Designing a minibinder against a YabP family protein

The target is a YabP family protein from Bacillota, or possibly one domain of it. Its binding site consists of strands and nearby loops, offering hydrophobic side chains and backbone groups.

Target sequence: MKRSQKEGLKSKFIEALDLPKDVVLDLPRVTVTGKIGVLIENHRGIIEYGPEKVSINTSIGLLVIRGEGLFIKYVLADEIFVEGKVRAVEFEE

Starting binder, 67 residues: SESLDARRLREVVSKAESALENIRNPRILKTYFERQYEYAKREGYSERILKVVEGYIAIAEELIAAQ

Predicted starting complex, target first:
């Protein structure tokens, strides 16, 4: 399969090219804009969705957003935007 | 120039189709569409648009039944 071979070559060149690691390593990027919401990039799917808790799978563990009135505004292939009153953002193992 | 109703319909459909592709758990997908319906109703979206979202809820229900 050519996909895993490409990933091996890409990893080697990351260090040589000094590329942003979160983009190349598929690491989640979580941006909290206070009182507005949370933008999650490089997610691996929604695990749980309620008004006080949103759980999202990522390459480094389960991302848990706790709050009130949580509302998923949209879901894209690589991006989720959660609105609401955010109290905590945690990674669980 | 595009009317507000036409813009809202396009956005609702675009978000719904993206959710169908990207939310793998059909129970979570149903919850997502239900909350989109409640949001659209609160914001005064037209009955035409609300019926479209009801259609997406029905799709999620069929996916749950097919499990």
């Amino acid at each position: 399969m050519k996909r895993s071979q490409k990933e091996g070559l890409k990893s080697k060149f990351i260090e040589a090219l000094d590329l942003p690691k979160d983009v190349v390593l598929d690491l989640p990027r979580v941006t909290v804009t206070g009182k507005i919401g949370v933008l999650i990039e490089n997610h691996r799917g929604i695990i749980e969705y309620g008004p006080e808790k949103v759980s999202i799978n990522t390459s480094i563990g389960l991302l848990v957003i706790r709050g009130e009135g949580l509302f998923i505004k949209y879901v894209l292939a690589d991006e989720i935007f959660v609105e609401g009153k955010v109290r905590a953002v945690e990674f669980e193992e | 120039s595009e009317s507000l109703d036409a813009r809202r319909l396009r956005e609702v459909v675009s978000k719904a189709e993206s959710a169908l592709e990207n939310i793998r758990n059909p129970r979570i997908l149903k919850t997502y569409f239900e909350r989109q319906y409640e949001y659209a109703k609160r914001e005064g979206y037209s009955e035409r648009i609300l019926k479209v979202v009801e259609g997406y809820i029905a799709i999620a229900e069929e996916l749950i039944a097919a499990q």

The site spans two stretches of the target, Ile46 to Pro51 and Phe71 to Ala77, and the binder meets it with two helices and their connecting loop. All structures and binding outcomes here are computed predictions, unconfirmed by measurement. Each candidate makes one change to the template, the best design so far, and is compared with it.

The first candidate has glutamate in place of Tyr39, on the binder's second helix, and is predicted to bind about equally well. Tyrosine rests against target Phe71 and hydrogen-bonds to Lys73. Glutamate keeps only the Phe71 contact, suggesting that this hydrogen bond is dispensable. The change is not carried forward.

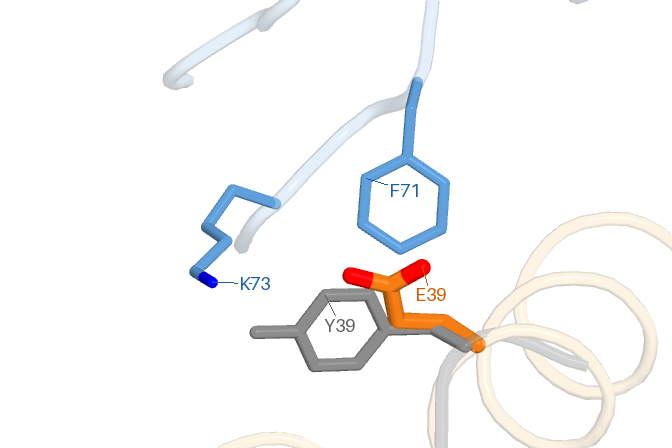
Glutamate (orange) in place of binder Tyr39 (gray), with target Phe71 and Lys73 (blue). Each close-up shows one of several predicted models, with close polar atoms joined by dashes; some don't hold up in repeat predictions, and the text doesn't count them.

For the candidate with serine in place of Gln36, also on the second helix, the modelled interface binds far worse. Glutamine hydrogen-bonds to the backbone of target Ile72 and Lys73. Serine is probably too short to reach, and the binder can no longer be placed reliably.

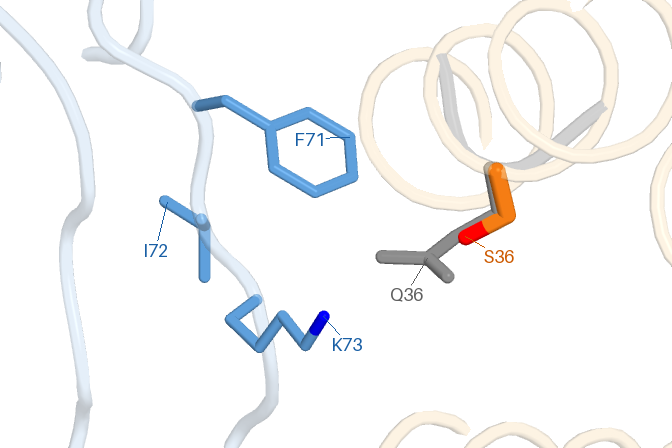
Serine in place of Gln36, overlaid on the template's pose, with target Phe71, Ile72 and Lys73.

With tyrosine in place of the neighbouring Arg35, predicted binding weakens sharply. Arginine lies against target Tyr49, Gly50 and Phe71. A rigid ring may not fit where that flexible chain does, though no dependable complex emerges to show it.

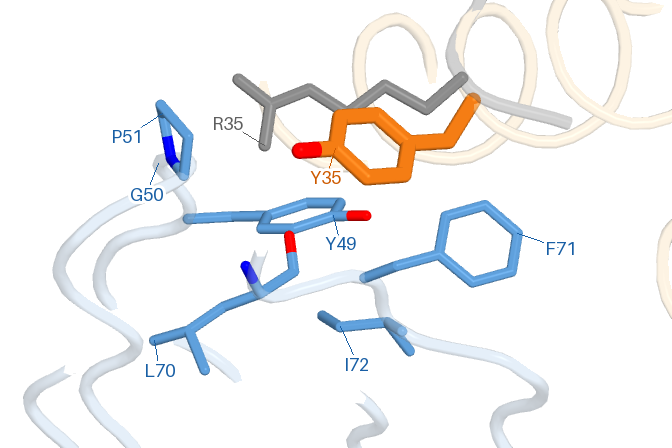
Tyrosine in place of Arg35, overlaid on the template's pose, with target Tyr49, Gly50 and Phe71.

Next is isoleucine in place of Ser18, on the first helix, and computed affinity worsens. Serine hydrogen-bonds to the backbone of target Val75. Isoleucine has no hydroxyl and touches target Leu76 instead, while binder Lys15 loses its contact with target Tyr74. The new hydrophobic contact apparently does not repay these losses.

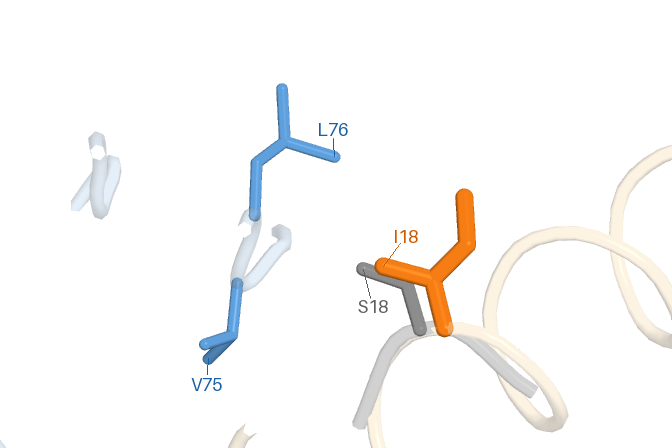
Isoleucine in place of Ser18, with target Val75 and Leu76.

Expected binding, given isoleucine in place of Tyr39, drops steeply. The contact with target Phe71 survives and the bond to Lys73 goes, just as with glutamate, so that loss alone cannot explain it. Binder Ile28 even gains a contact with target Tyr49, and binder Arg35 a hydrogen bond to the backbone of target Leu70. Perhaps a branched, nonpolar side chain is a poorer neighbour for the target's lysine.

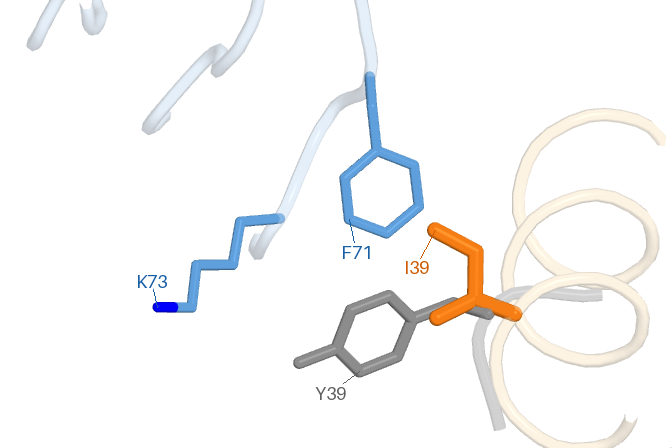
Isoleucine in place of Tyr39, with target Phe71 and Lys73.

With leucine in place of Tyr32, the binder is predicted to bind far worse. From the second helix, this tyrosine touches target Tyr49, Ile72, Tyr74 and Val75, bridging both stretches of the site. Leucine yields no trustworthy bound arrangement, plausibly because it covers less surface.

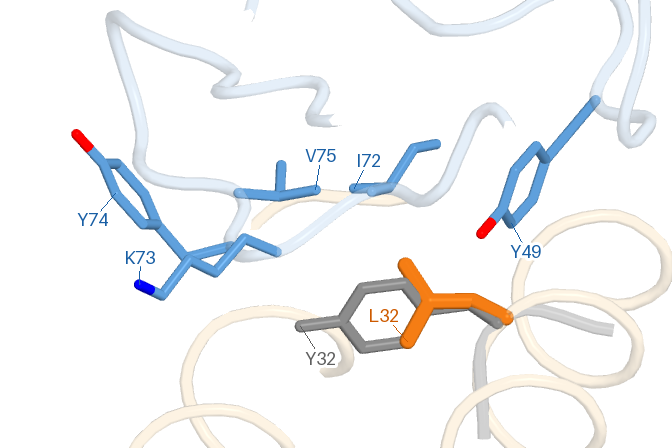
Leucine in place of Tyr32, with target Tyr49, Ile72, Tyr74 and Val75.

For methionine in place of Tyr32, the modelled interface also binds much worse, and the binder's position is uncertain. Methionine is long and hydrophobic, but seemingly cannot replace a broad, flat ring among those four target residues.

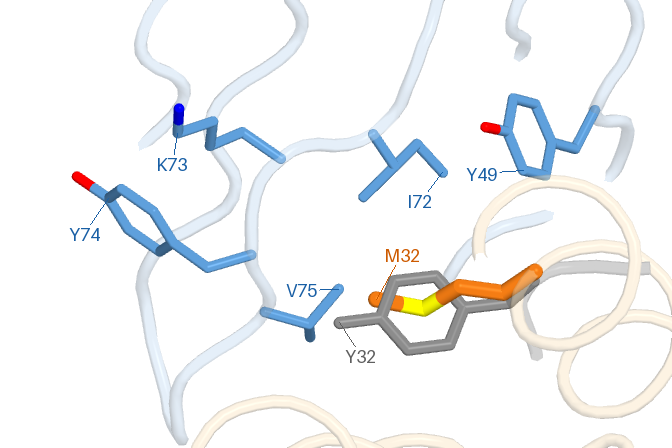
Methionine in place of Tyr32, with target Tyr49, Ile72, Tyr74 and Val75.

With aspartate in place of Ile28, early in the second helix, computed binding weakens greatly. Isoleucine nestles against target Ile46 and Ile47, whereas this candidate finds no convincing fit. Burying a charge against those nonpolar residues is likely to be costly.

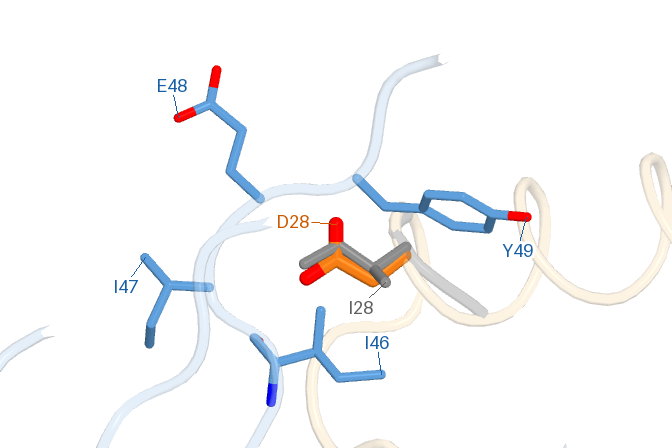
Aspartate in place of Ile28, overlaid on the template's pose, with target Ile46 and Ile47.

Now take threonine in place of Ile28: predicted affinity is much worse, again without a reliable complex. Threonine is uncharged and branched like isoleucine, but smaller and more polar, so branching alone appears insufficient for the target's two isoleucines.

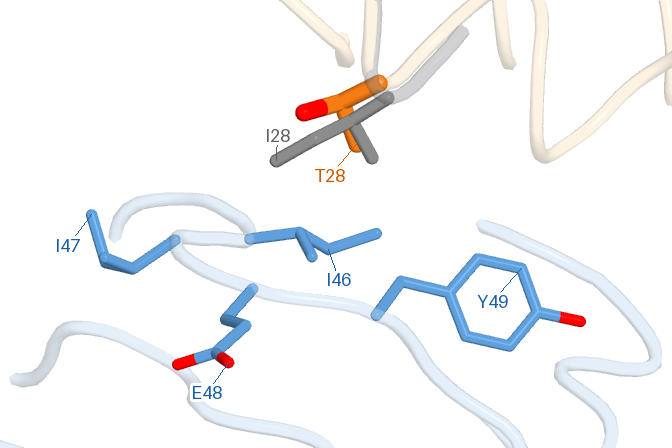
Threonine in place of Ile28, with target Ile46 and Ile47.

Modelled binding, given asparagine in place of Ile28, falls heavily too, leaving the docking unresolved. All three replacements are more polar than isoleucine, which suggests that target Ile46 and Ile47 need a hydrophobic partner.

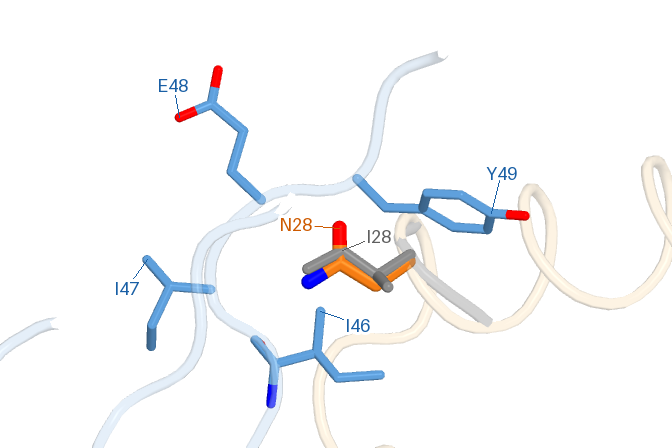
Asparagine in place of Ile28, overlaid on the template's pose, with target Ile46 and Ile47.

With leucine in place of Ala19, on the first helix, the binder is expected to bind far worse. Alanine only grazes target Val75, and with leucine no credible complex forms in the model. A light contact need not mean spare room: leucine may crowd the target or the binder's own helices.

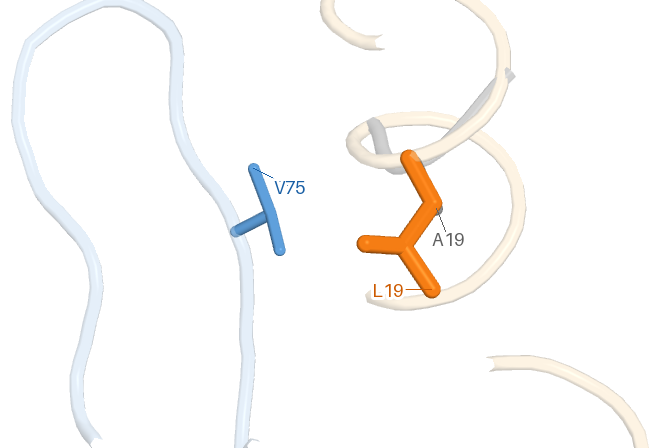
Leucine in place of Ala19, overlaid on the template's pose, with target Val75.

For phenylalanine in place of Asn22, at the end of the first helix, the modelled interface binds better. Both residues lie against target Leu76 and Ala77, but a hydrophobic ring probably suits this nonpolar loop better than an amide does. Binder Arg35 also gains a hydrogen bond to the backbone of target Leu70, although that bond accompanies a large loss with isoleucine at binder position 39. This candidate becomes the template.

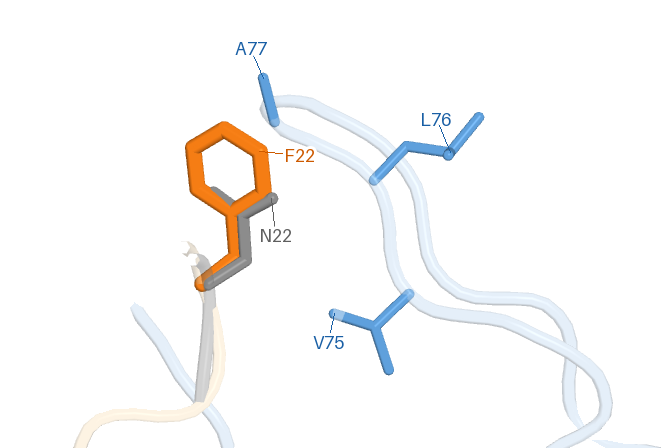
Phenylalanine in place of Asn22, with target Val75, Leu76 and Ala77.

With phenylalanine in place of Tyr32, predicted binding weakens. The ring still meets target Ile72 and Tyr74 but loses Tyr49, and binder Lys15 loses its hydrogen bond to the backbone of target Lys73. The hydroxyl may help the ring span the site, and the template keeps tyrosine.

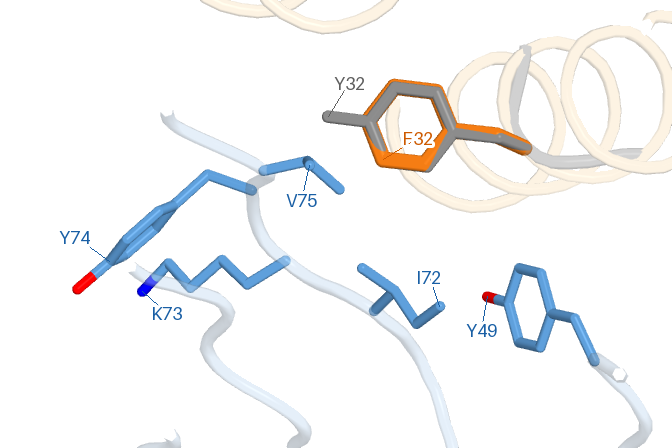
Phenylalanine in place of Tyr32, with target Tyr49, Ile72 and Tyr74.

Consider glutamine in place of Lys15, on the first helix: computed affinity worsens greatly. Lysine bonds to the backbone of target Lys73 and lies along Tyr74. Glutamine hardly reaches Lys73, and binder Tyr32 also loses contact with target Tyr74. Lysine's length and charge may hold this part of the interface together.

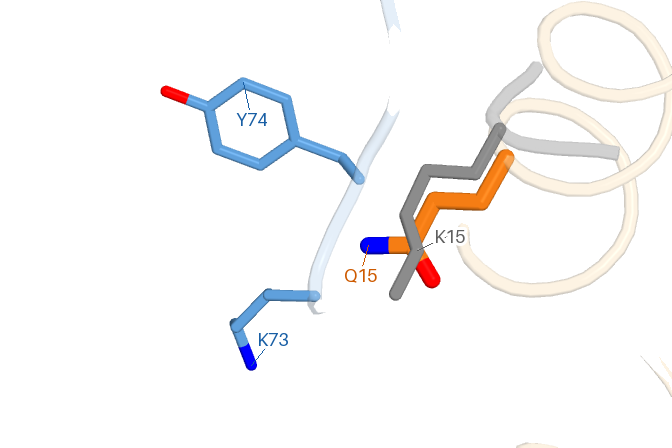
Glutamine in place of Lys15, with target Lys73 and Tyr74.

Predicted binding, given arginine in place of Val13, rises substantially. Neither side chain at this first-helix position touches the target consistently, so contacts do not explain the gain. Arginine generally favors helices more than valine does and might steady the binder's fold. This candidate becomes the template, retaining Phe22.

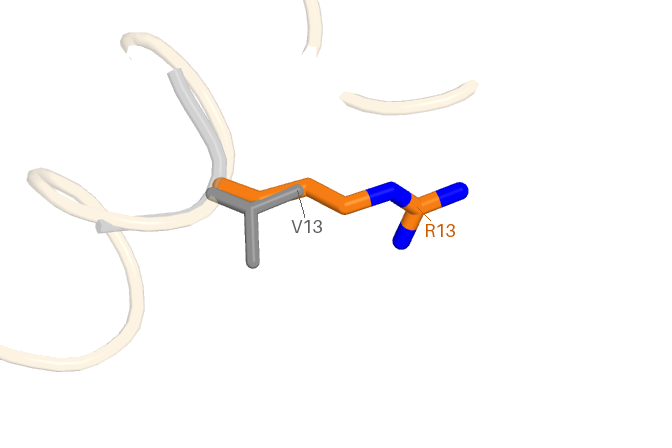
Arginine in place of Val13, with no target residue near enough to draw.

With valine in place of Gln36, the binder is predicted to bind far worse. In this template, glutamine touches target Phe71 and bonds to the backbone of Ile72 and Lys73. Valine cannot make those bonds and only brushes Phe71. Binder Lys15 loses its own backbone bond and sits near the like charge of target Lys73, while binder Tyr32 loses target Tyr74. As with serine, the likely problem is the loss of a long, polar anchor.

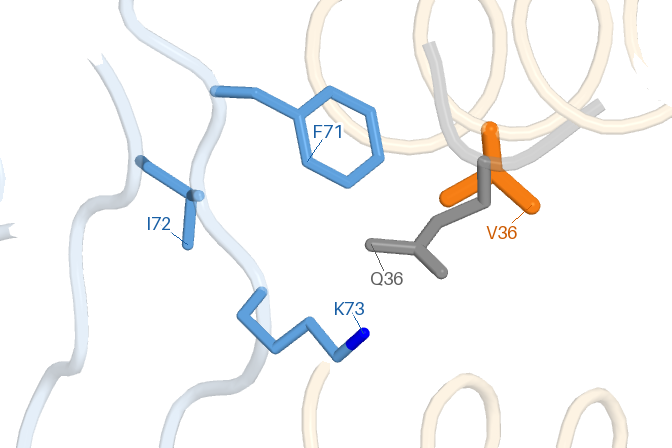
Valine in place of Gln36, with target Phe71, Ile72 and Lys73.

The best design overall carries arginine in place of Val13 and phenylalanine in place of Asn22. It is predicted to bind far better than the starting binder, and its interface is modelled with confidence.

Final sequence: SESLDARRLREVRSKAESALEFIRNPRILKTYFERQYEYAKREGYSERILKVVEGYIAIAEELIAAQ

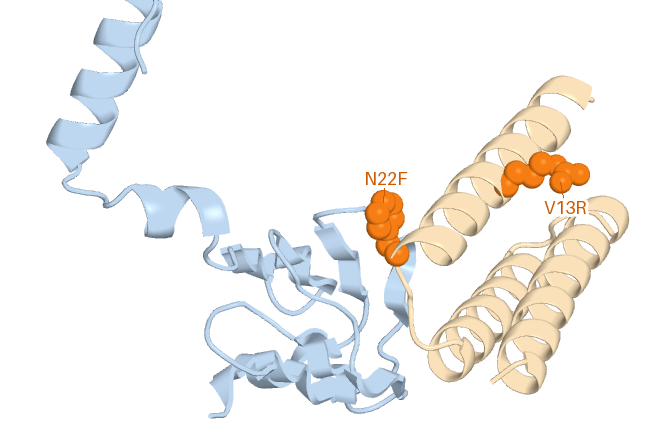
The final complex, with the target pale blue, the binder pale orange, and binder Arg13 and Phe22 as orange spheres.

The predictions favor a binder that hydrogen-bonds to the target's backbone from Ile72 to Val75, using long polar side chains at Lys15 and Gln36 and a small hydroxyl at Ser18. They also favor hydrophobic cover: binder Ile28 on target Ile46 and Ile47, binder Phe22 on target Leu76 and Ala77, and binder Tyr32, hydroxyl included, across the middle. Flexible Arg35 on the binder suits target Tyr49 and Phe71. Binder Ile23 and Thr31 also make contacts but remain untested. Binder position 39 accepts tyrosine or glutamate, and arginine is preferred to valine at position 13, outside the interface.

On the binder, the predictions argue against polar residues at 28, shorter side chains at 15 or 36, replacing the tyrosine at 32, extra bulk at 19, tyrosine at 35, and isoleucine at 18 or 39.